# Reading a nanobody's interface with capsule protein fraction 1

A protein surface that mixes greasy and charged side chains poses a chemical problem: a binder must displace water while compensating the polar groups it buries. Here a nanobody faces such a patch of strands and loops on capsule protein fraction 1 from Enterobacterales.

Target sequence: MSKLNKLACLSLVCCSPFLASQAVHASGMKLETSVVIVNTADGEGVMTLKNTDSKPVLLYSSVENLPGDKEESLIVTPPVVRVNPGDSQTVRFMLKTPGKNVEQFKRAIFEGIPATDKSADKLQITIRQNVPLIIHPSALKDNPEPWKDLKWQQVNASSIKVTNTGSYVIRMSPEITLLPKNIKGSMGGNYILPGQSRDVTLRGTVSGAQMVQITPANKYGYFVKPYETELSSH

Starting nanobody: QLQLVESGGGLVQAGGSLRLSCTASGSVRYMGWFRQGPGKEREFVAYIFPKGGIPYYADSVKGRFTISRDNAKNTLYLQMNSLKSEDTAVYYCAAVASSGSTYRVWGKGTRVTVSS

Backbone model:
């Protein structure tokens, strides 16, 4: 059963006698990478997407600011384009204003909208993909370990605070662990902006904790080796 | 429960004009028009996108059709000028709800017939 089903899933049709279901075909534009990096030295960043659907797709591309960010610093080119099956499309995110002296964080949004539809199917899915967009200032050197600029402070018996004192967006797993007693906590998100502080919800008390362990991500969003650093008392 | 109601279809001579309307019962993120001729797939005509009200047209209608939206009335329009016999179709309104839905909702359609 399991071996045949694995082969049938790869081969399409082998499970057909009792599985007469019509699968929802959630396909659309496949992203080449999981992040857009806009280097201010280049004046732009790019994403390449491939239409993996068998039908033409209208690709709608946009930038979403984080809550509280009012700056409209990017132009998306092209904002809408038709992409035939098997074709690739490059979308450019062009700076229209000078960058800042710290990294900025936004979202790149890509929506694949089917251009044709043979029937009025009840389940008609559009695919919306949301990836990080990081604006990297040219004056800012590459930093392979920006999470070393995080400061971790005890706030009270059951909470801690993390502050990003550096100039880089820091991406990481939301889960943190206080050592040596393995008290778990969560940042509630997977990034922390330059100058930002976040409260950490703990599943225990801070008593006896000396170190914080985190799982950072590199600038491409891949997790790296766990990092341990001191928890400071306040 | 988003519902779309089209109107404005009818019979018109080639070279003539029609204006289609589509009213949405709830808040929508973006809206557009498709059409289906006899024995054909439903095909894209025009969309209007939320950021900046950007229109996008199929090549076959570009320069002849104009899509617009009245947000206060929650209504989408398609002004069709210089109509051709190949524009004969049932025209369907499509929309995606504002609340992050992945599902596109369709109206019942309005018929446009262009006579020679």
């Amino acid at each position: 059963m399991s071996k045949l089903n694995k082969l049938a899933c790869l081969s399409l049709v082998c499970c057909s006698p009792f599985l007469a279901s019509q699968a929802v075909h959630a396909s659309g534009m496949k992203l080449e990478t999981s992040v857009v990096i806009v280097n201010t030295a280049d004046g732009e960043g790019v994403m390449t997407l491939k239409n993996t659907d068998s039908k033409p797709v209208l690709l709608y591309s946009s930038v979403e600011n984080l809550p509280g960010d009012k700056e409209e610093s990017l132009i998306v080119t092209p904002p809408v384009v038709r992409v035939n099956p098997g074709d690739s499309q490059t979308v450019r995110f062009m700076l229209k204003t000078p960058g800042k002296n710290v990294e900025q964080f936004k979202r790149a949004i890509f929506e694949g909208i089917p251009a044709t539809d043979k029937s009025a199917d009840k389940l008609q899915i559009t695919i919306r993909q949301n990836v990080p967009l990081i604006i990297h200032p040219s004056a800012l050197k590459d930093n392979p370990e920006p999470w070393k600029d995080l400061k971790w402070q005890q706030v009270n018996a059951s909470s801690i605070k993390v502050t990003n004192t550096g100039s880089y967006v820091i991406r990481m797993s939301p889960e943190i662990t206080l050592l040596p007693k393995n008290i778990k906590g969560s940042m509630g998100g997977n990034y922390i902006l330059p100058g930002q502080s976040r409260d950490v919800t703990l599943r225990g008390t801070v008593s006896g904790a000396q170190m914080v362990q985190i799982t950072p991500a590199n600038k491409y969003g891949y997790f790296v080796k766990p990092y341990e650093t001191e928890l400071s008392s306040h | 429960q988003l519902q779309l109601v089209e109107s404005g279809g009818g019979l018109v001579q080639a070279g003539g004009s029609l204006r289609l309307s589509c009213t949405a019962s709830g808040s929508v993120r973006y809206m557009g028009w498709f059409r289906q001729g006899p024995g054909k797939e439903r095909e894209f005509v025009a969309y209007i996108f939320p950021k900046g009200g950007i229109p996008y047209y199929a090549d076959s209608v570009k320069g002849r059709f104009t899509i617009s939206r009245d947000n206060a009335k929650n209504t989408l329009y398609l002004q069709m000028n210089s109509l051709k016999s190949e524009d004969t179709a049932v025209y369907y309104c499509a929309a995606v709800a504002s609340s992050g839905s992945t599902y596109r909702v369709w109206g019942k359609g309005t018929r446009v017939t262009v006579s020679s």

All structures and binding changes here are computed predictions, not laboratory measurements. Numbering runs sequentially along each chain and follows no antibody convention. Mutations are always in the binder, and each variant is built on and compared with the reference, the best design so far.

## 1. Tyrosine 30 to histidine, proline 55 to threonine

The starting nanobody cannot be placed reliably, so the contacts of Tyr30 and Pro55 are unknown. Engineered into it, these mutations greatly tighten predicted binding, and the variant becomes the reference.

His30 hydrogen-bonds to target Glu111 and rests against Glu111 and Ile113, while Thr55 grazes target Val80. A compact polar ring plausibly suits this mixed spot, but neither mutation can take the credit alone.

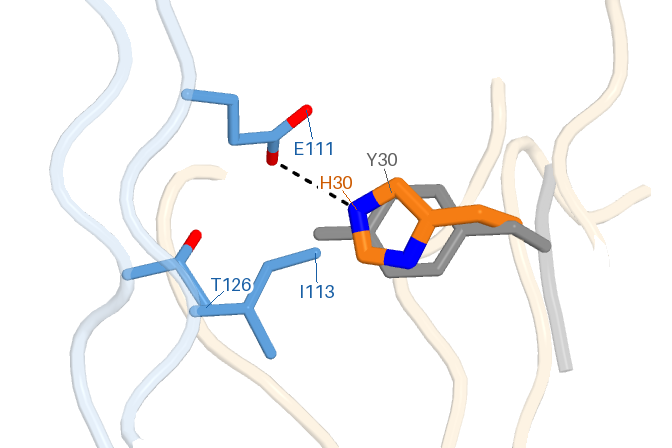
Tyrosine 30 to histidine, with the old side chain gray, the new one orange, and target Glu111, Ile113 and Thr126 blue. Dashes in these pictures mark polar contacts in a single prediction; the description keeps to bonds found in a majority of the models.

## 2. Valine 105 to leucine

Val105 brushes target Leu123. If we introduce leucine, predicted binding holds steady, and the reference stays.

Leu105 finds no lasting partner, and binder Glu41 loses its salt bridge to target Lys55. Neither contact seems to contribute much.

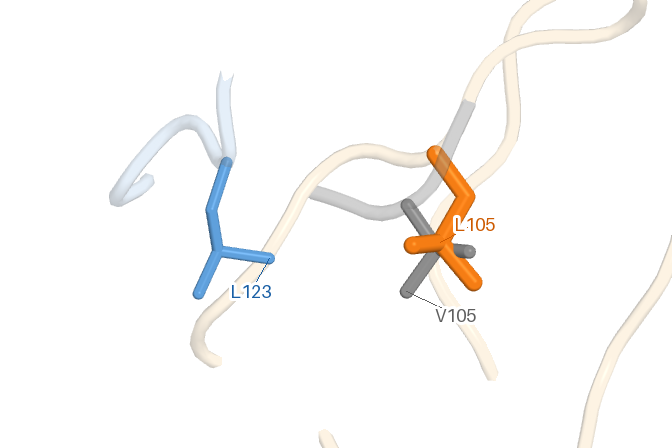
Valine 105 to leucine, beside target Leu123.

## 3. Proline 50 to leucine

Pro50 lightly touches target Tyr60. Versus the reference, the leucine variant is predicted to bind far better, and it becomes the new reference.

Leu50 has no persistent target contact, but binder Arg42 now leans on target Asp117, and binder Trp106 hydrogen-bonds to target Gln124. The benefit appears indirect, perhaps because removing proline frees the backbone to settle differently.

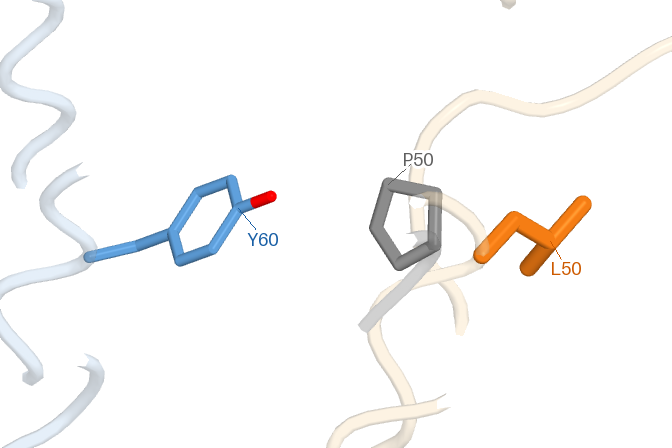
Proline 50 to leucine, beside target Tyr60.

## 4. Tyrosine 103 to tryptophan

Tyr103 lies against target Leu123 and Ile125. Modelled with tryptophan, the binder falls far short of the reference.

It has no reliable placement, leaving no contacts to interpret. The larger double ring may simply not fit.

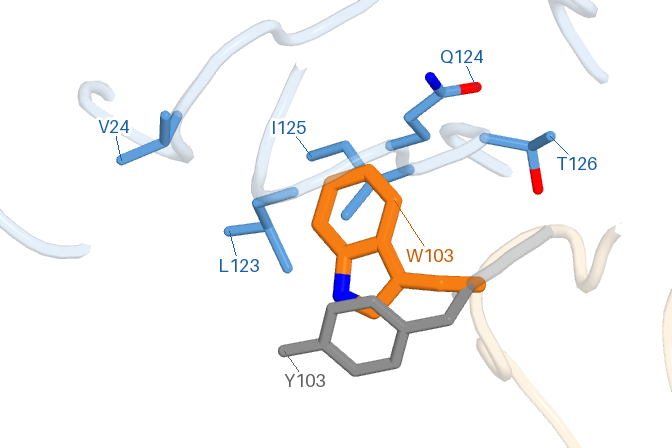
Tyrosine 103 to tryptophan, overlaid on the reference's pose, near target Leu123, Gln124 and Ile125.

## 5. Lysine 51 to tyrosine

Lys51 hydrogen-bonds to the backbone of target Val63. Carrying tyrosine, the binder forms a weaker predicted interaction than the reference does.

Tyr51 loses that bond and only skims target Tyr60. A flexible amine-tipped chain probably reaches the backbone more easily than a rigid ring.

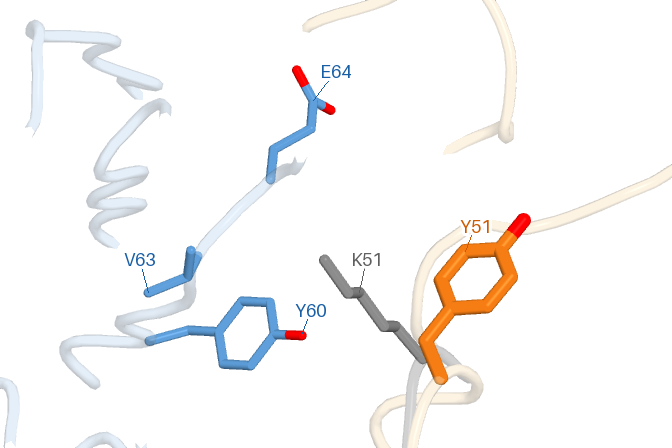
Lysine 51 to tyrosine, with target Tyr60, Val63 and Glu64.

## 6. Phenylalanine 49 to tyrosine

Phe49 nestles among target Tyr60, Val80 and Ile113. Following this mutation, the target is expected to be bound far worse than by the reference.

No dependable binding geometry emerges. Tyrosine adds only a hydroxyl, which suggests that this hydrophobic cluster lacks either the room or a hydrogen-bond partner for it.

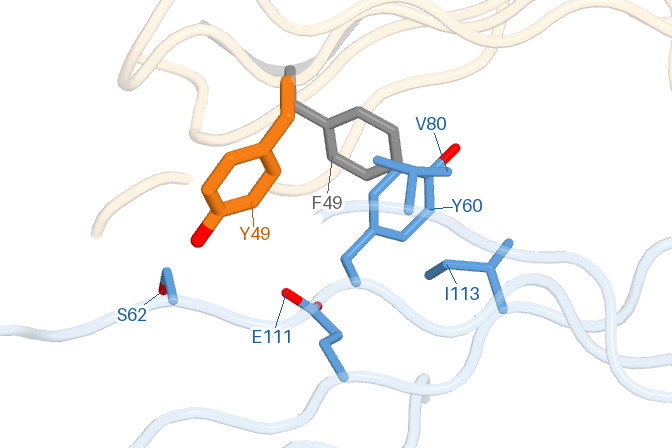
Phenylalanine 49 to tyrosine, with target Tyr60, Val80 and Ile113.

## 7. Threonine 55 to leucine, tyrosine 103 to glycine

Thr55 has no consistent target contact in the current reference, while Tyr103 covers target Leu123 and Ile125. Engineered into the reference, the pair greatly loosens predicted binding.

Leu55 stays unengaged, Gly103 scarcely reaches target Leu123 and Gln124, and binder Trp106 loses its bond to Gln124. Glycine may make this segment too flexible, though Leu55 could share the blame.

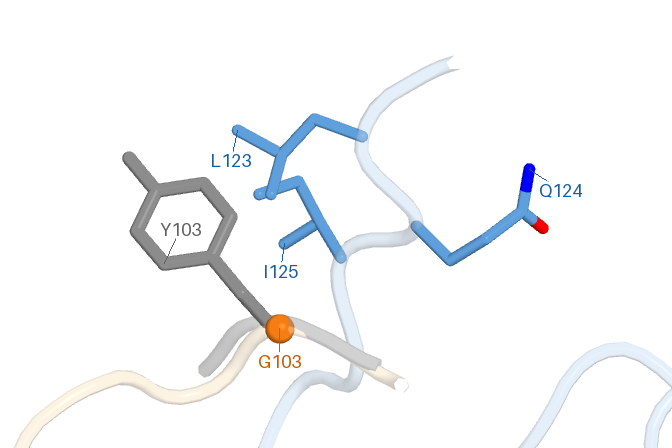
Tyrosine 103 to glycine, with target Leu123, Gln124 and Ile125.

## 8. Histidine 30 to tyrosine, arginine 104 to leucine

His30 contacts target Glu111 and Ile113. Arg104 forms a salt bridge with target Asp117 and hydrogen-bonds to target Gln124 and the Pro114 backbone. If we introduce both mutations, we see much looser predicted binding.

Tyr30 keeps histidine's contacts and adds target Tyr60. Leu104 retains packing and a backbone pairing with Gln124, but loses arginine's side-chain bonds. Binder Phe34, Glu41 and Trp106 also lose contacts. The missing arginine is the likelier cause, although this pair cannot establish that.

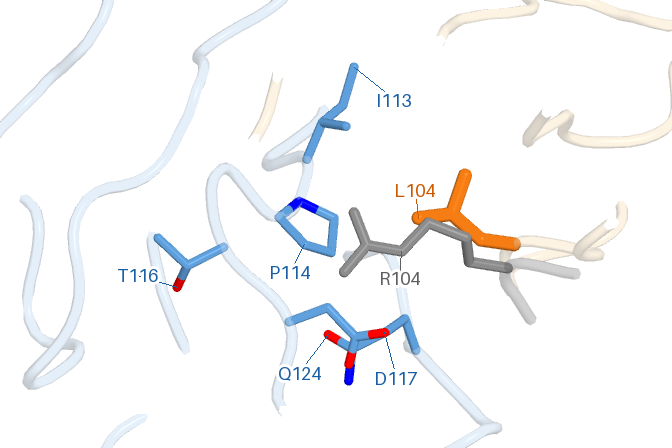
Arginine 104 to leucine, with target Pro114, Asp117 and Gln124.

## 9. Histidine 30 to lysine, arginine 104 to valine

Again, His30 bonds to target Glu111, and Arg104 links target Pro114, Asp117 and Gln124. Versus the reference, this variant is predicted to bind far worse.

Its position on the target is uncertain. Valine cannot form a salt bridge and lysine lacks histidine's flat ring, so either mutation could contribute.

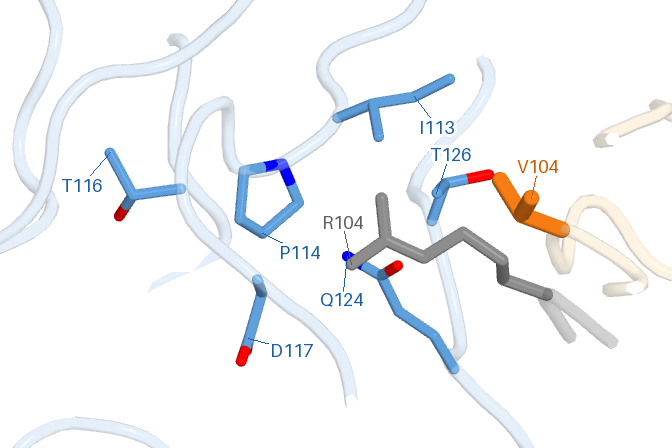
Arginine 104 to valine, with target Pro114, Asp117 and Gln124.

## 10. Tyrosine 103 to serine

The Tyr103 ring rests on target Leu123 and Ile125. Modelled with serine, the binder performs like the reference, which is kept.

Ser103 makes only glancing contact with target Leu123, Gln124 and Ile125, so the ring appears dispensable. The tryptophan and glycine variants may instead reflect limits on bulk and backbone flexibility.

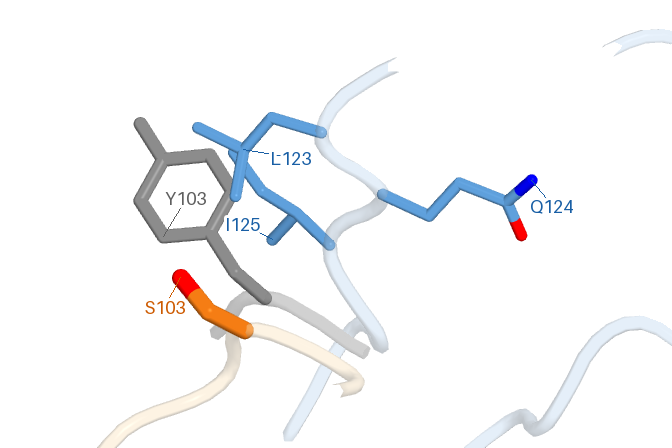
Tyrosine 103 to serine, with target Leu123, Gln124 and Ile125.

## 11. Tyrosine 56 to arginine

Tyr56 covers target Leu58, Val80 and Val81 and hydrogen-bonds to the backbone of target Arg82. Carrying arginine, the binder forms a far weaker predicted interaction than the reference does.

Arg56 keeps only the Val80 contact. A positive charge is probably a poor match for a greasy patch bordered by another arginine.

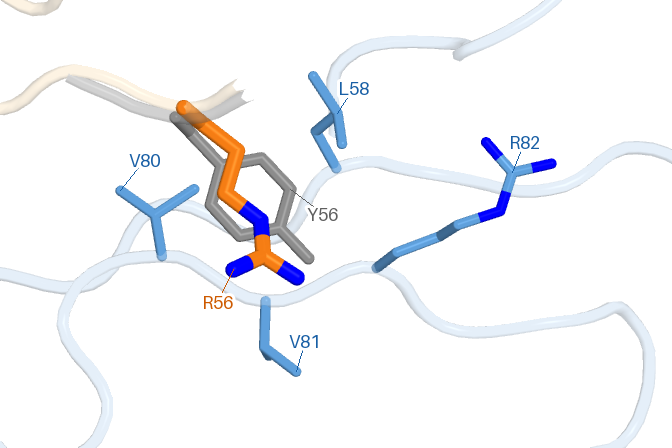
Tyrosine 56 to arginine, with target Leu58, Val80, Val81 and Arg82.

## 12. Tyrosine 56 to isoleucine, threonine 102 to serine

Tyr56 occupies that same patch, and Thr102 pairs backbone to backbone with target Thr126. Following both mutations, the target is expected to be bound about as well as by the reference, so neither is carried forward.

Ile56 loses the bond to target Arg82 but still covers Leu58, Val80 and Val81, and binder Ile54 gains contact with Val80. Ser102 preserves the backbone pairing and adds a hydrogen bond to Thr126. Hydrophobic coverage seems sufficient at position 56, unless serine is masking a loss.

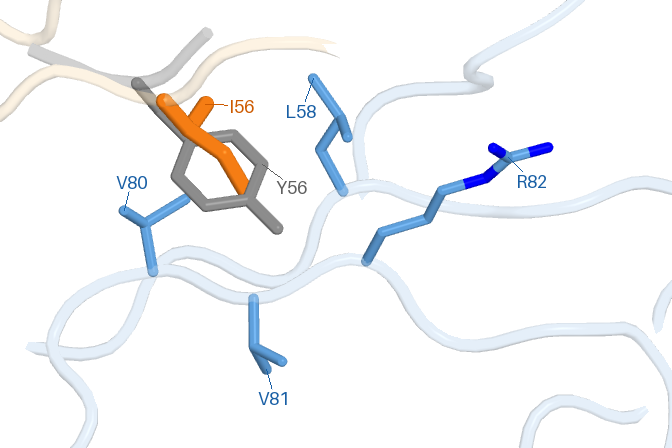
Tyrosine 56 to isoleucine, with target Leu58, Val80, Val81 and Arg82.

## 13. Valine 96 to leucine

Val96 just reaches target Thr126. Engineered into the reference, leucine loosens predicted binding.

Leu96 presses against target Ile113 and Thr126, while binder His30 trades its contact with Ile113 for target Tyr60. The longer side chain may gain its contacts by displacing a well-seated neighbour.

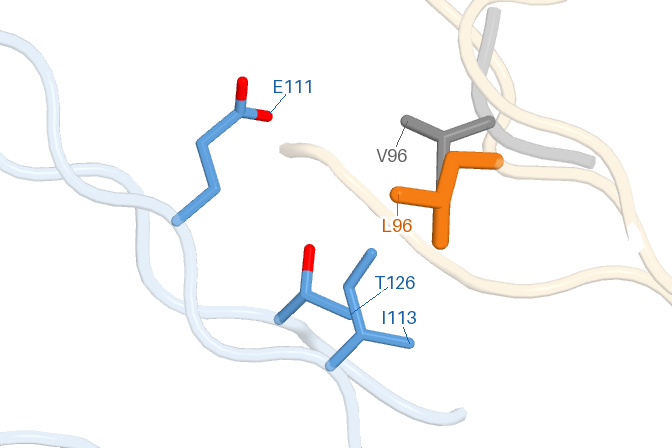
Valine 96 to leucine, with target Glu111, Ile113 and Thr126.

## 14. Arginine 29 to asparagine

Arg29 forms a salt bridge with target Glu111 but also lies near the positively charged target Arg128. If we introduce asparagine, predicted binding is about level, and the reference stands.

Asn29 makes no sustained target contact. Losing an attraction and a repulsion together may roughly cancel out.

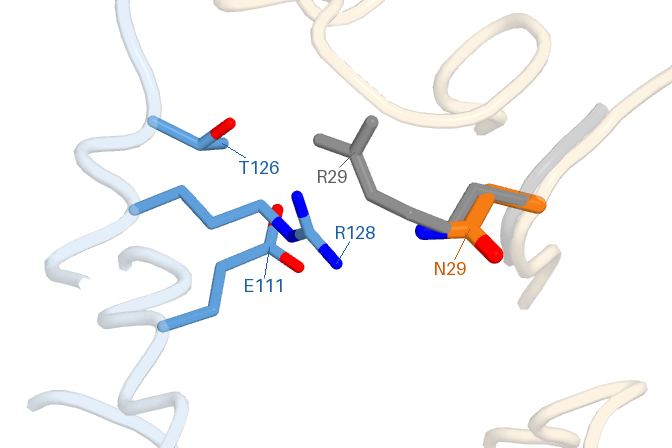
Arginine 29 to asparagine, with target Glu111, Thr126 and Arg128.

## 15. Arginine 104 to lysine

Arg104 ties together target Pro114, Asp117 and Gln124. Versus the reference, the lysine variant is predicted to bind worse.

Lys104 keeps the salt bridge and backbone pairing and touches target Thr126, but the side-chain hydrogen bonds to Pro114 and Gln124 disappear. Binder Phe34 also leaves target Ala115. Charge alone seems insufficient, since arginine's forked tip can donate hydrogen bonds across a wider span.

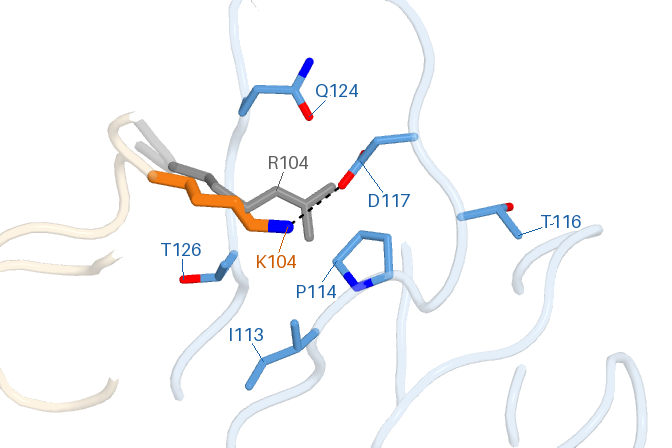
Arginine 104 to lysine, with target Pro114, Asp117, Gln124 and Thr126.

## 16. Arginine 29 to lysine, tyrosine 47 to serine

Arg29 pairs with target Glu111, and Tyr47 leans on target Ile113. Modelled with both mutations, the binder greatly underperforms the reference.

The complex has no trustworthy arrangement. Since position 29 tolerates asparagine, suspicion falls on the lost Tyr47 ring, but that mutation is not tested alone.

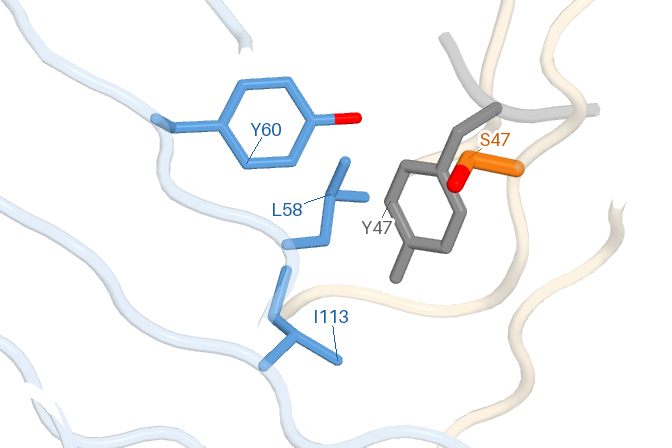
Tyrosine 47 to serine, with target Leu58, Tyr60 and Ile113.

## 17. Tyrosine 56 to tryptophan

Tyr56 spans target Leu58, Val80 and Val81 and bonds to the Arg82 backbone. Carrying tryptophan, the binder forms a predicted interaction that roughly matches that of the reference, which is retained.

Trp56 lies against target Leu58, Val80 and Arg82. Binder Phe44 gains contacts with target Pro56, Val57 and Ile113, while binder Glu41 and Arg42 lose contacts along target Thr116 to Lys118. These shifts may offset each other, and the patch again seems to accept a different hydrophobic shape.

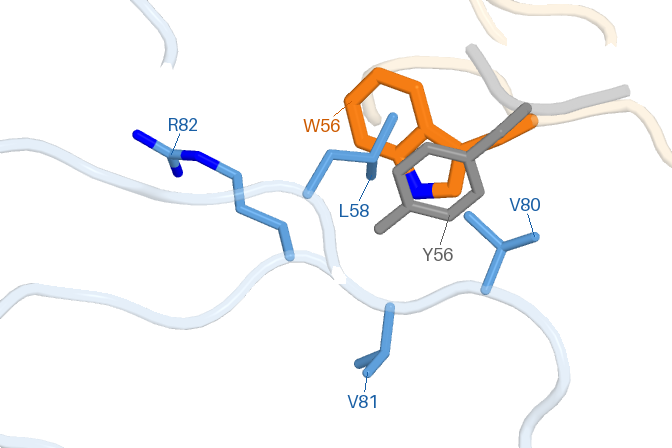
Tyrosine 56 to tryptophan, with target Leu58, Val80, Val81 and Arg82.

## What this target wants from a binder

The best design overall is variant 3, which carries His30, Leu50 and Thr55. It has a confidently modelled interface and is predicted to bind far better than the start.

Final sequence: QLQLVESGGGLVQAGGSLRLSCTASGSVRHMGWFRQGPGKEREFVAYIFLKGGITYYADSVKGRFTISRDNAKNTLYLQMNSLKSEDTAVYYCAAVASSGSTYRVWGKGTRVTVSS

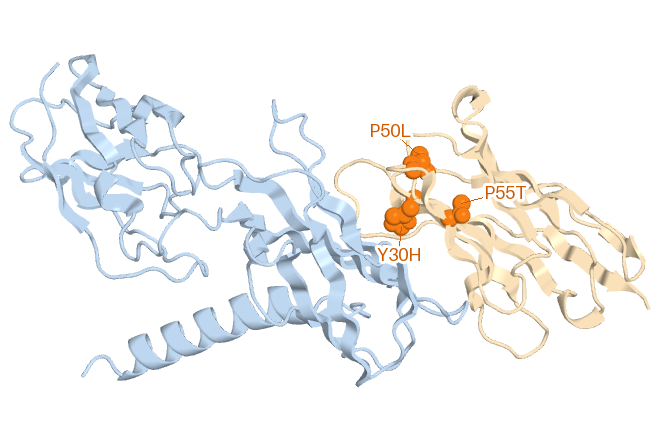
The final complex, with the target pale blue, the binder pale orange, and side chains that differ from the start as orange spheres.

The predictions favor hydrophobic cover over target Leu58, Tyr60, Val80 and Ile113. On the binder, that means phenylalanine at 49, a sizeable hydrophobic side chain at 56, and probably the ring at 47. Toward the target's polar groups, they favor binder Arg104 for Asp117, Gln124 and the Pro114 backbone, and binder Lys51 for the Val63 backbone.

They also prefer leucine over proline at binder position 50, apparently indirectly, and His30 together with Thr55, whose separate contributions remain unresolved. Asparagine at 29, serine at 103 and leucine at 105 are each tolerated.

The predictions argue against an added hydroxyl at 49, tyrosine at 51, arginine at 56, extra bulk at 96 or 103, and possibly glycine at 103. They also disfavor replacing Arg104, even with a residue of the same charge.